Designing a minibinder for NAD(P)H-dependent oxidoreductase subunit E

The binder covers a surface of helices and loops on NAD(P)H-dependent oxidoreductase subunit E from Acidobacteriota, where leucines, alanines and phenylalanines lie among charged and polar residues. However plausible they look, all the structures and binding effects here are computed, not measured.

Target sequence: MQIEKTKIDEIIMKYGKRKEHLLAMLLDCQEEFYHLPKEALKEISEKTGTPFVKVLSAATFFRAFSLKPVGKYPIHVCMGTACHVKGAPRLLEAFERELGIKLGETTKDSLFSINTVNCLGCCGLAPVVTVGKDVHGKLKQVNVPQILKKYRPKEA

Starting binder, 63 residues: PSRAEMDEVFPLAWRHFDAIEREAARQADPGDPEAVHRVRYRLFMRIVIEEGVDPDVAERLLN

This is the structural model for those sequences.
């Protein structure tokens, strides 16, 4: 969808296209989209007259900004030794299939992202996955659709 | 961070941005993002302290 471009334009116009507010524009974009879309960086560059490489440098200057999408509910699949032995790689694949994305990516609706972590300290719960702040232990591939349904909007 | 906190930190960062980036490019391999970040952090936090800006706000934005 191109709804992002309309919102990006609103954010830029909020600050009068003034390059002195470039970092504030980036923060507003980060809060709106949960990352800095390439389209936002391009629009900011064009509308403020700031070279794109400078916009990109500013976007990477503060770690509060992220160039990669971070979903509203980040999914972290534990790949520690205990979880790996108990099937974490297959569980990761199930999340990728169910969401239609690969490791390190975010869904189109910005609801979920998938990453791995090495150890969550929950050995007795292996395999472990976190979704947002919630910890899900002893997961099987069949549980993946049910878990994800809990975080999806019900009133669409 | 609040709008007031951003109004304190962002103009300072923007004013010094080119100098910090130039110095980071001299001190760190651009292919090593962690090294670049460490130089950016050190240089900007020094300026934050010298200018009397709240370092906690700047730290949350940098890290």
């Amino acid at each position: 969808m191109q709804i992002e471009k309309t919102k990006i334009d609103e954010i830029i116009m909020k600050y009068g296209k003034r390059k002195e507010h470039l970092l504030a524009m980036l923060l507003d974009c980060q809060e709106e989209f949960y990352h800095l879309p390439k389209e936002a960086l391009k629009e900011i560059s064009e509308k403020t007259g700031t070279p794109f490489v400078k916009v990109l440098s500013a976007a990477t200057f503060f770690r509060a900004f992220s160039l990669k999408p971070v979903g509203k509910y980040p999914i972290h699949v534990c790949m520690g030794t205990a979880c790996h032995v108990k099937g974490a790689p297959r569980l990761l694949e199930a999340f990728e299939r169910e969401l239609g994305i690969k490791l390190g990516e975010t869904t189109k609706d910005s609801l979920f992202s998938i990453n791995t972590v090495n150890c969550l300290g929950c050995c007795g719960l292996a395999p472990v996955v976190t979704v947002g702040k919630d910890v899900h232990g002893k997961l099987k591939q069949v549980n993946v659709p049910q878990i994800l349904k809990k975080y999806r909007p019900k009133e669409a | 961070p609040s709008r007031a906190e951003m109004d304190e930190v962002f103009p300072l960062a923007w004013r010094h941005f080119d100098a910090i980036e130039r110095e980071a490019a001299r001190q760190a391999d651009p292919g090593d993002p962690e090294a670049v970040h460490r130089v950016r952090y050190r240089l900007f936090m020094r300026i934050v302290i010298e200018e009397g800006v709240d370092p906690d706000v700047a730290e949350r934005l940098l890290n």

The starting binder is the current lead and has no reliable placement, so its contacts are unknown. What follows from changing its R to A at position 3 and E to K at position 21, both in helix 1? Predicted binding is essentially unchanged, and neither edit is kept. A3 touches target Y15, while K21 meets target F61 and hydrogen-bonds to target T60 and the S57 backbone, without evident benefit.

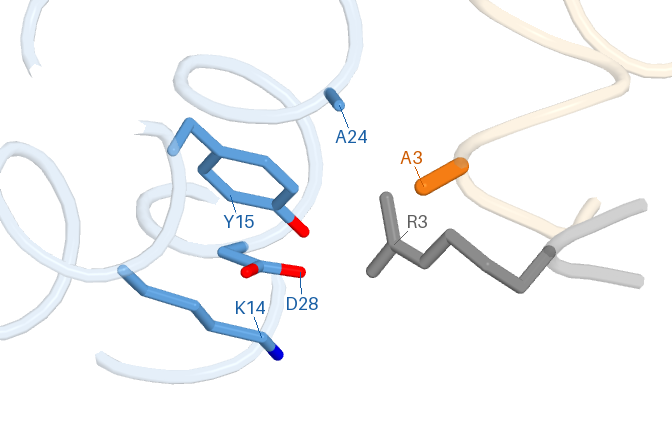
R to A at position 3, with the old side chain gray, the new one orange, and target K14, Y15, A24 and D28 blue. Here and below, any dashes link polar atoms that lie close in one sampled model; the text counts only contacts that most of the models share.

What about V to A at position 48, in helix 2? The modelled interface improves, making this the current lead. A48 has no lasting target contact, so the smaller side chain may help the binder's own helices fit together.

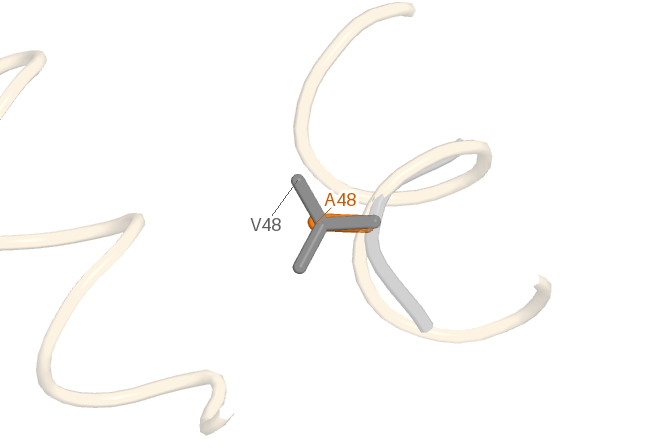
V to A at position 48, with no target residue nearby.

Binder L61, in helix 3, rests against target F62. How does L to Y at position 61 fare? It underperforms in silico and is dropped. The binder's placement becomes uncertain, perhaps because tyrosine fits poorly in leucine's space.

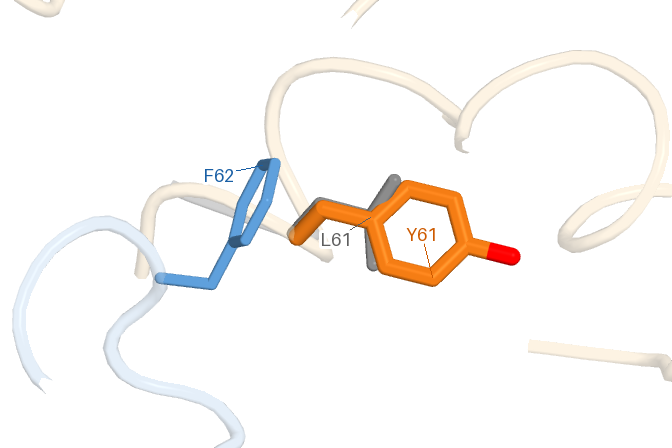
L to Y at position 61, overlaid on the earlier pose beside target F62.

Binder W14, in helix 1, touches target K19, E20, L22, L23 and K54 and hydrogen-bonds to the K19 backbone. What if W to L at position 14 joins L to Y at position 61? Predicted binding is greatly reduced, with no dependable placement. The setback exceeds that of the tyrosine alone, probably because leucine lacks tryptophan's broad ring and hydrogen-bond donor.

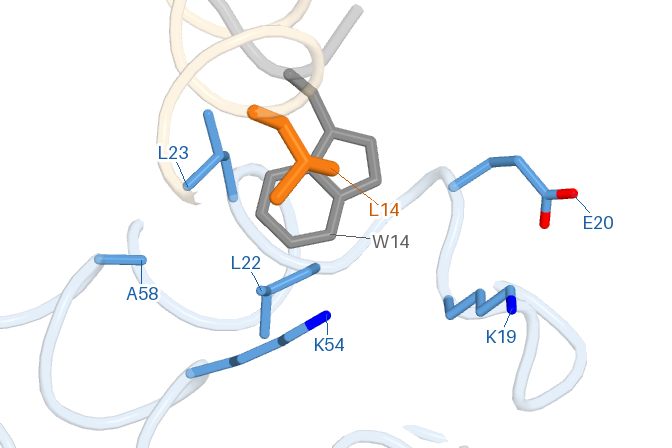
W to L at position 14, near target K19, E20, L22, L23 and K54.

Binder R40, in helix 2, lies against target F61. What comes of R to V at position 40 with L to E at position 61, beside target F62? The design falls far behind in the prediction and has no clear docking position. Shortening one side chain or putting charge beside a ring could each be responsible.

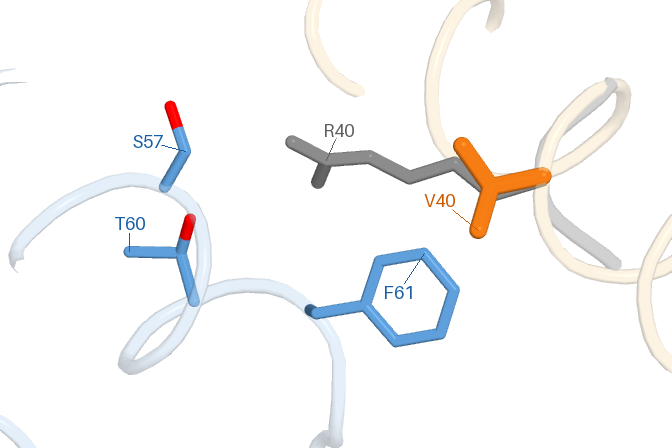
R to V at position 40, overlaid on the earlier pose near target S57, T60 and F61.

Binder R60, in helix 3, makes no consistent target contact. Does R to A at position 60 matter? It is expected to help and is kept. A60 also stays clear of the target, but binder E21 now reaches target F61. Alanine may act indirectly, by adjusting how the helices sit.

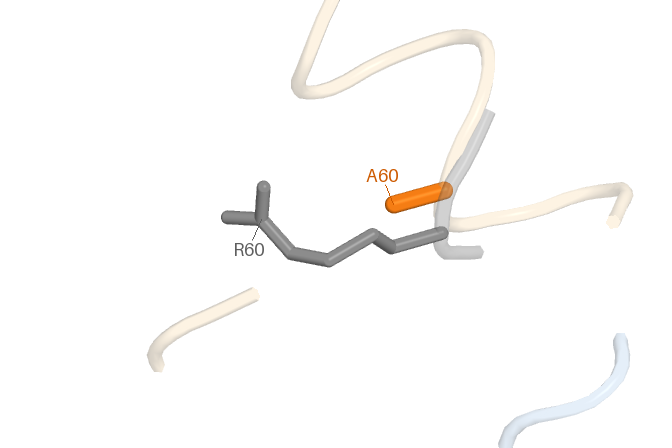
R to A at position 60, with no target residue nearby.

Binder F17, in helix 1, covers target K54, S57, A58 and F61, while binder I47, in helix 2, is off the interface. How do F to M at position 17 and I to L at position 47 fare? They outperform in silico and both carry forward. M17 keeps the same partners, but the binder shifts: its R3 gains target A24 and D28 and its M6 gains target L23, while its R3 and W14 lose hydrogen bonds. Flexible methionine may permit this seating.

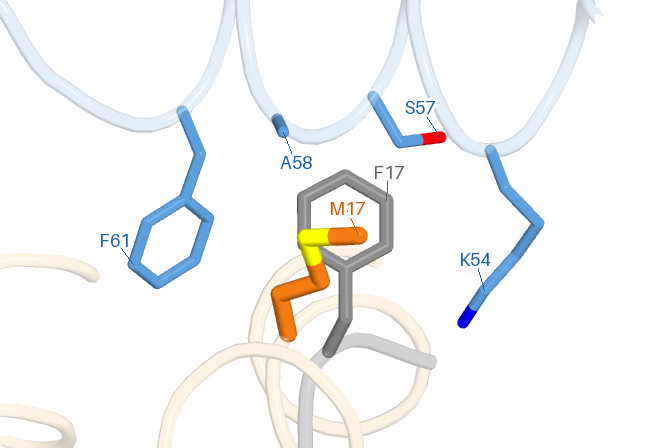
F to M at position 17, with the old binder overlaid on the new pose near target K54, S57, A58 and F61.

Binder L61 touches target F62 and forms backbone hydrogen bonds with target R63 and A64, and binder L62 touches target F61 and F62. What about L to D at position 61 with L to M at position 62? The modelled interface deteriorates sharply, leaving no reliable placement. Aspartate's charge beside a ring is a likely cause, though the edits are not separated.

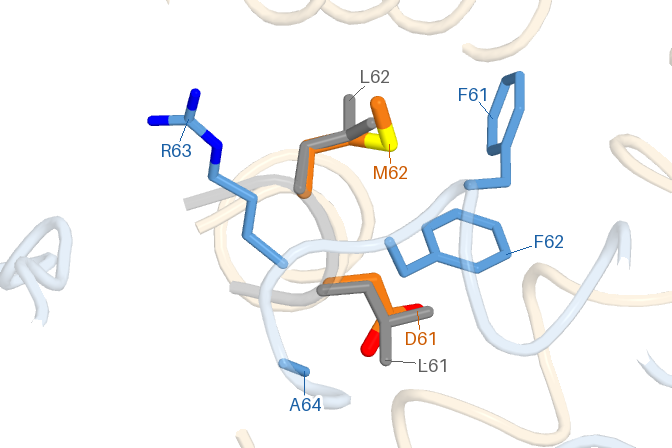
L to D at position 61 and L to M at position 62, overlaid on the earlier pose near target F61 to A64.

Binder D7, in helix 1, hydrogen-bonds to target H21, and binder F44, in helix 2, meets target F61 and F62. What follows D to Q at position 7 with F to L at position 44? Predicted binding is greatly reduced, and the docking becomes uncertain. Disturbing either the polar or the aromatic contact could explain it.

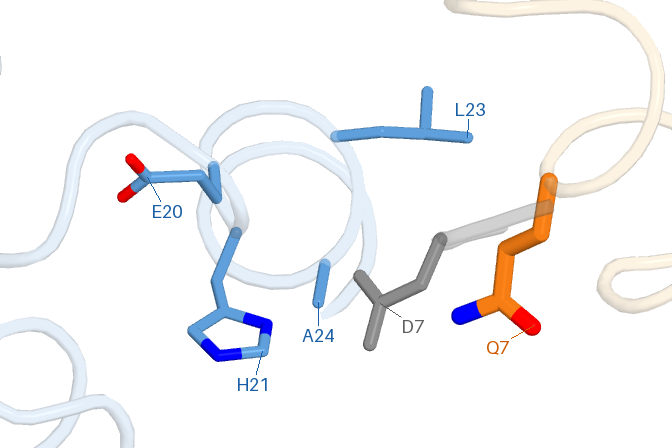
D to Q at position 7, near target E20, H21, L23 and A24.

Binder M17 touches target K54, S57, A58 and F61. What does M to F at position 17 do alone? It comes out behind in the prediction, so methionine stays. The ring has the same partners, but the binder shifts, regaining the R3 and W14 hydrogen bonds and losing its newer R3 and M6 contacts. In this sequence, methionine's seating seems preferable.

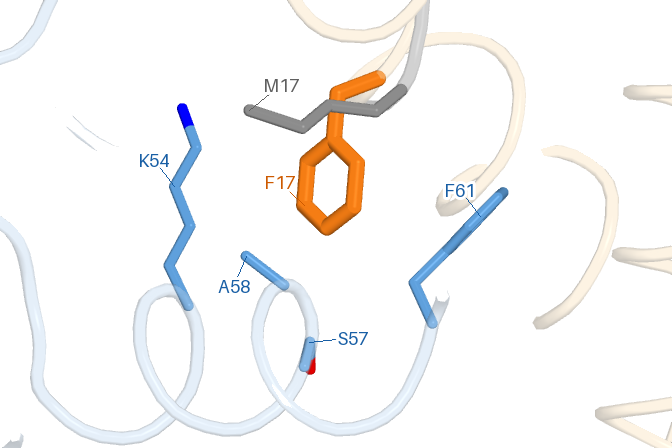
M to F at position 17, with the old binder overlaid on the new pose near target K54, S57, A58 and F61.

How does F to L at position 44, beside target F61 and F62, fare alone? It is expected to hurt badly, and no clear placement survives. The current lead seems to depend on this cluster of rings, so the earlier paired result says little about binder D7.

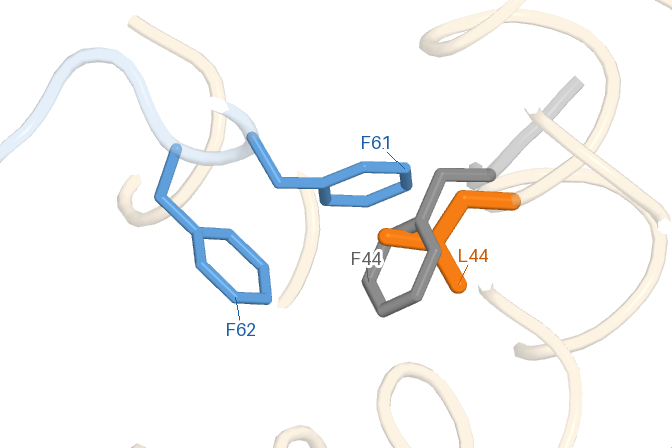
F to L at position 44, beside target F61 and F62.

Binder M6, in helix 1, touches target L23, A24 and L27, while binder G31 sits in a loop off the interface. What about M to I at position 6 with G to D at position 31? The modelled interface improves, and this becomes the current lead. I6 retains target L23 and L27, D31 has no regular partner, and binder H37 loses a hydrogen bond to target R63. The contacts do not explain the gain.

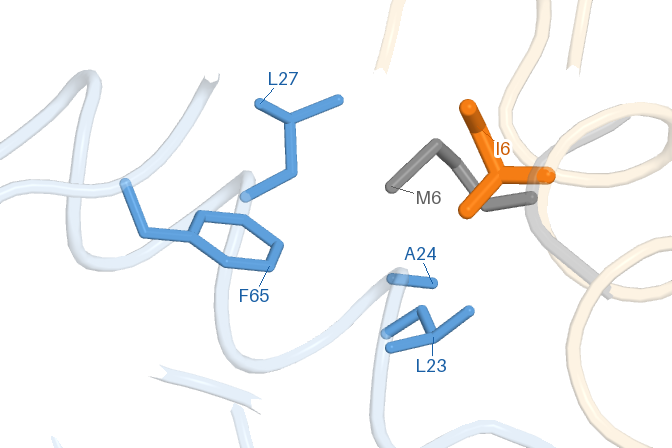
M to I at position 6, near target L23, A24, L27 and F65.

Binder M17 and F44 share target F61 as a partner. What happens with M to F at position 17 plus F to L at position 44? The design underperforms severely in silico and cannot be placed reliably, consistent with each edit's earlier result.

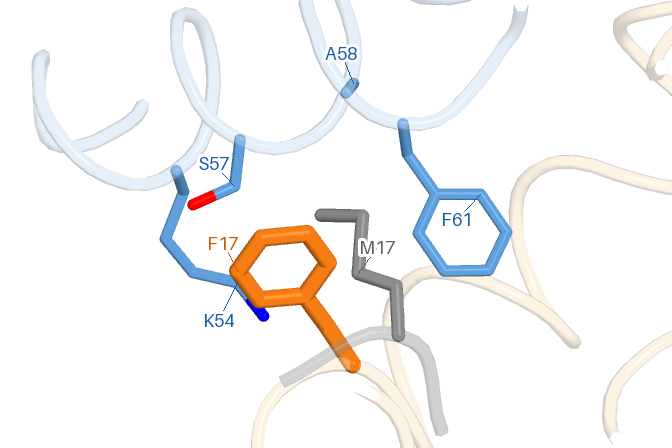
M to F at position 17, overlaid on the earlier pose near target K54, S57, A58 and F61.

Binder L61 and L62 hold the target loop from F61 to A64. How do L to I at position 61 and L to V at position 62 fare? Predicted binding is reduced. I61 adds target L23 and F65, but V62 misses target F61, and both lose their backbone bonds to target R63. Side chains that branch near the backbone may suit this pairing poorly.

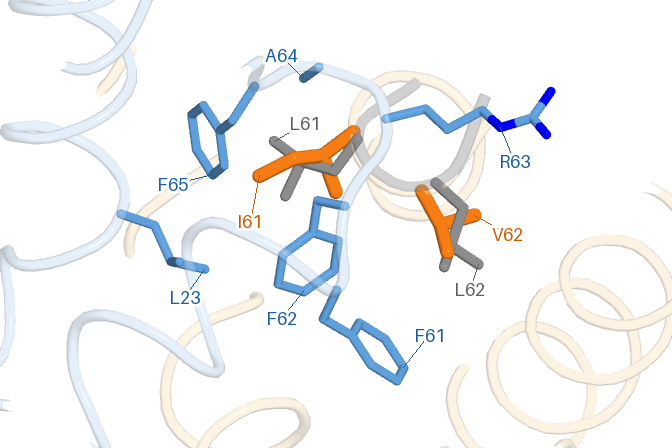
L to I at position 61 and L to V at position 62, near target L23 and F61 to F65.

Binder F10, in helix 1, touches target K19, E20, L22 and L23, and binder E21 touches target F61. What comes of F to S at position 10 with E to K at position 21? The modelled interface deteriorates greatly, with no settled position. Losing the large hydrophobic ring is a plausible cause, though lysine may contribute.

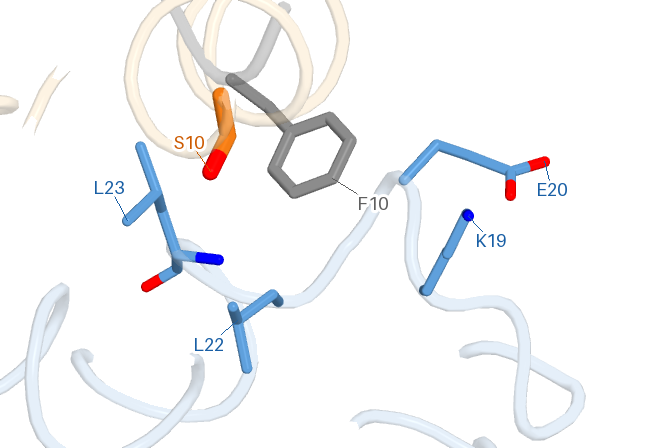
F to S at position 10, overlaid on the earlier pose near target K19, E20, L22 and L23.

Binder P11, in helix 1, has no lasting target contact, and binder M17 still meets target K54, S57, A58 and F61. What about P to E at position 11 with M to F at position 17? The design comes out ahead in the prediction and becomes the current lead. E11 stays off the interface and F17 keeps methionine's partners, while binder R3, V9 and F10 gain target Y15, F62 and A24, respectively. Removing proline may regularize the helix and change how the ring fits.

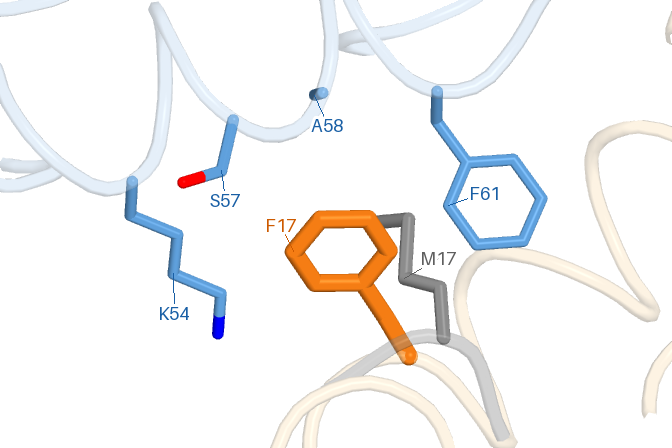
M to F at position 17, with the old binder overlaid on the new pose near target K54, S57, A58 and F61.

Binder F44 still touches target F61 and F62, and binder L47 has no target partner. What follows F to L at position 44 with L to I at position 47? Predicted binding is about unchanged, and neither edit is kept. L44 reaches only target F62, and I47 remains off the interface. The altered first helix, or isoleucine itself, may make the ring dispensable here.

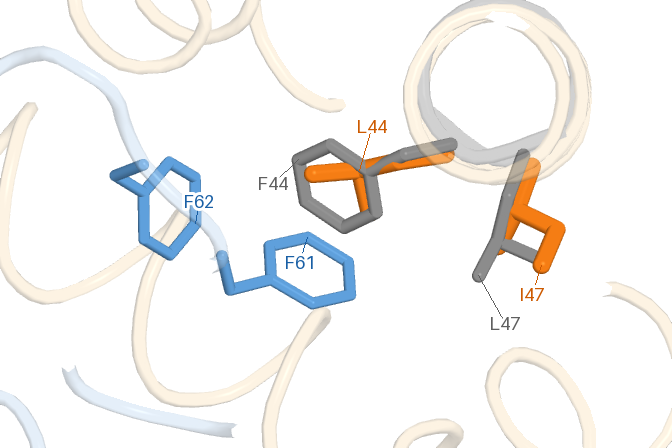
F to L at position 44 and L to I at position 47, with target F61 and F62.

With binder F17 against target K54, S57, A58 and F61, what does F to M at position 17 do now? It is expected to hurt and is dropped. M17 reaches only target A58 and F61, and binder W14 and R40 lose hydrogen bonds to the target backbone. The preference here has reversed, probably because the surrounding helix has changed.

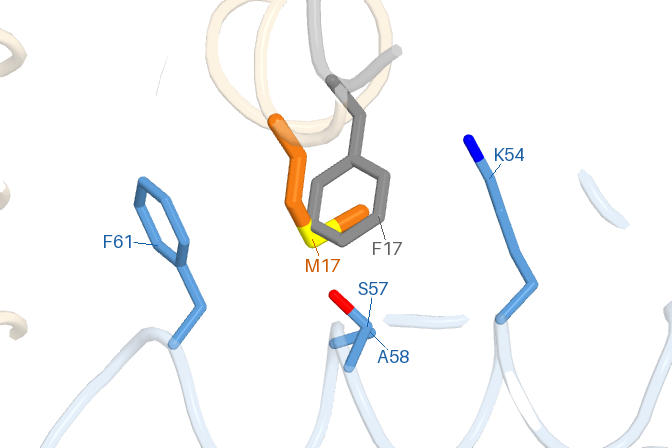
F to M at position 17, near target K54, S57, A58 and F61.

Binder F10 now nestles among target L23, A24, L27, F62 and F65. How does F to W at position 10 fare? It falls far behind in the prediction. W10 instead meets target E20, L22, L23 and A58 and bonds to the target K19 backbone. The binder shifts, and its R3 loses target Y15, L27 and D28. Tryptophan appears too large for phenylalanine's niche.

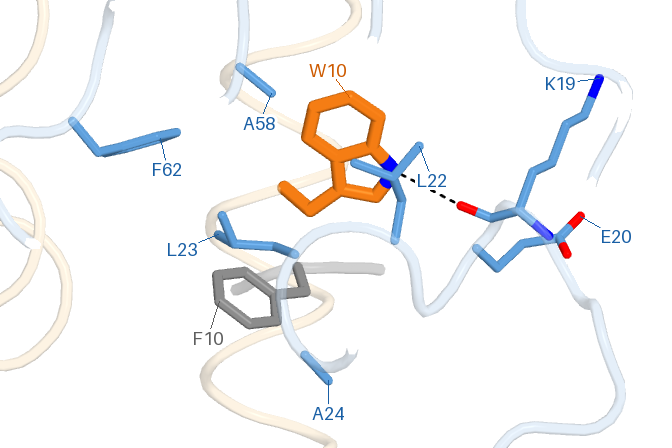
F to W at position 10, near target K19, E20, L22, L23, A24, A58 and F62.

The best design overall, far ahead of the start in the prediction and with a confidently modelled interface, carries the new residues I6, E11, D31, L47, A48 and A60: PSRAEIDEVFELAWRHFDAIEREAARQADPDDPEAVHRVRYRLFMRLAIEEGVDPDVAEALLN

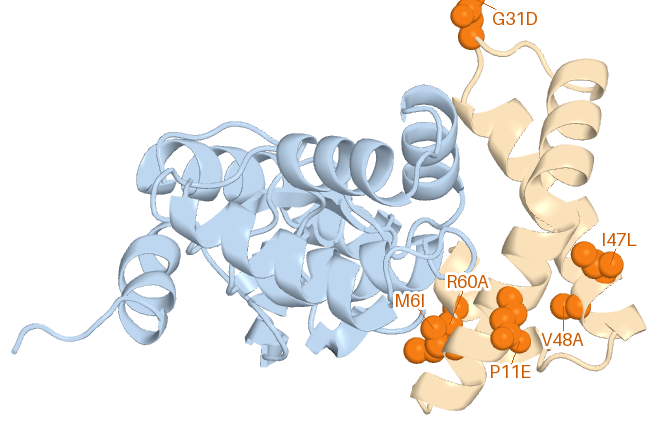
The final complex, with the target pale blue, the binder pale orange and side chains that differ from the start as orange spheres.

The predictions favor a hydrophobic face spanning target L23, L27, F61 and F62. On binder helix 1, that means phenylalanine at position 10, tryptophan at 14 to reach the target K19 backbone, and phenylalanine at 17 in the final helix, although methionine suits an earlier version. Phenylalanine is the safer choice at 44, and leucines at 61 and 62 combine ring contacts with backbone bonds to the target loop. Around the edge, binder R3, D18 and E34 form salt bridges with target D28, K54 and R63, respectively.

The predictions disfavor tryptophan at 10 and tyrosine at 61, as well as designs that include smaller residues at 10 or 14, acids at 61, or isoleucine and valine at 61 and 62. Every modelled gain includes an edit away from the interface, suggesting that the helices supporting these contacts deserve attention too.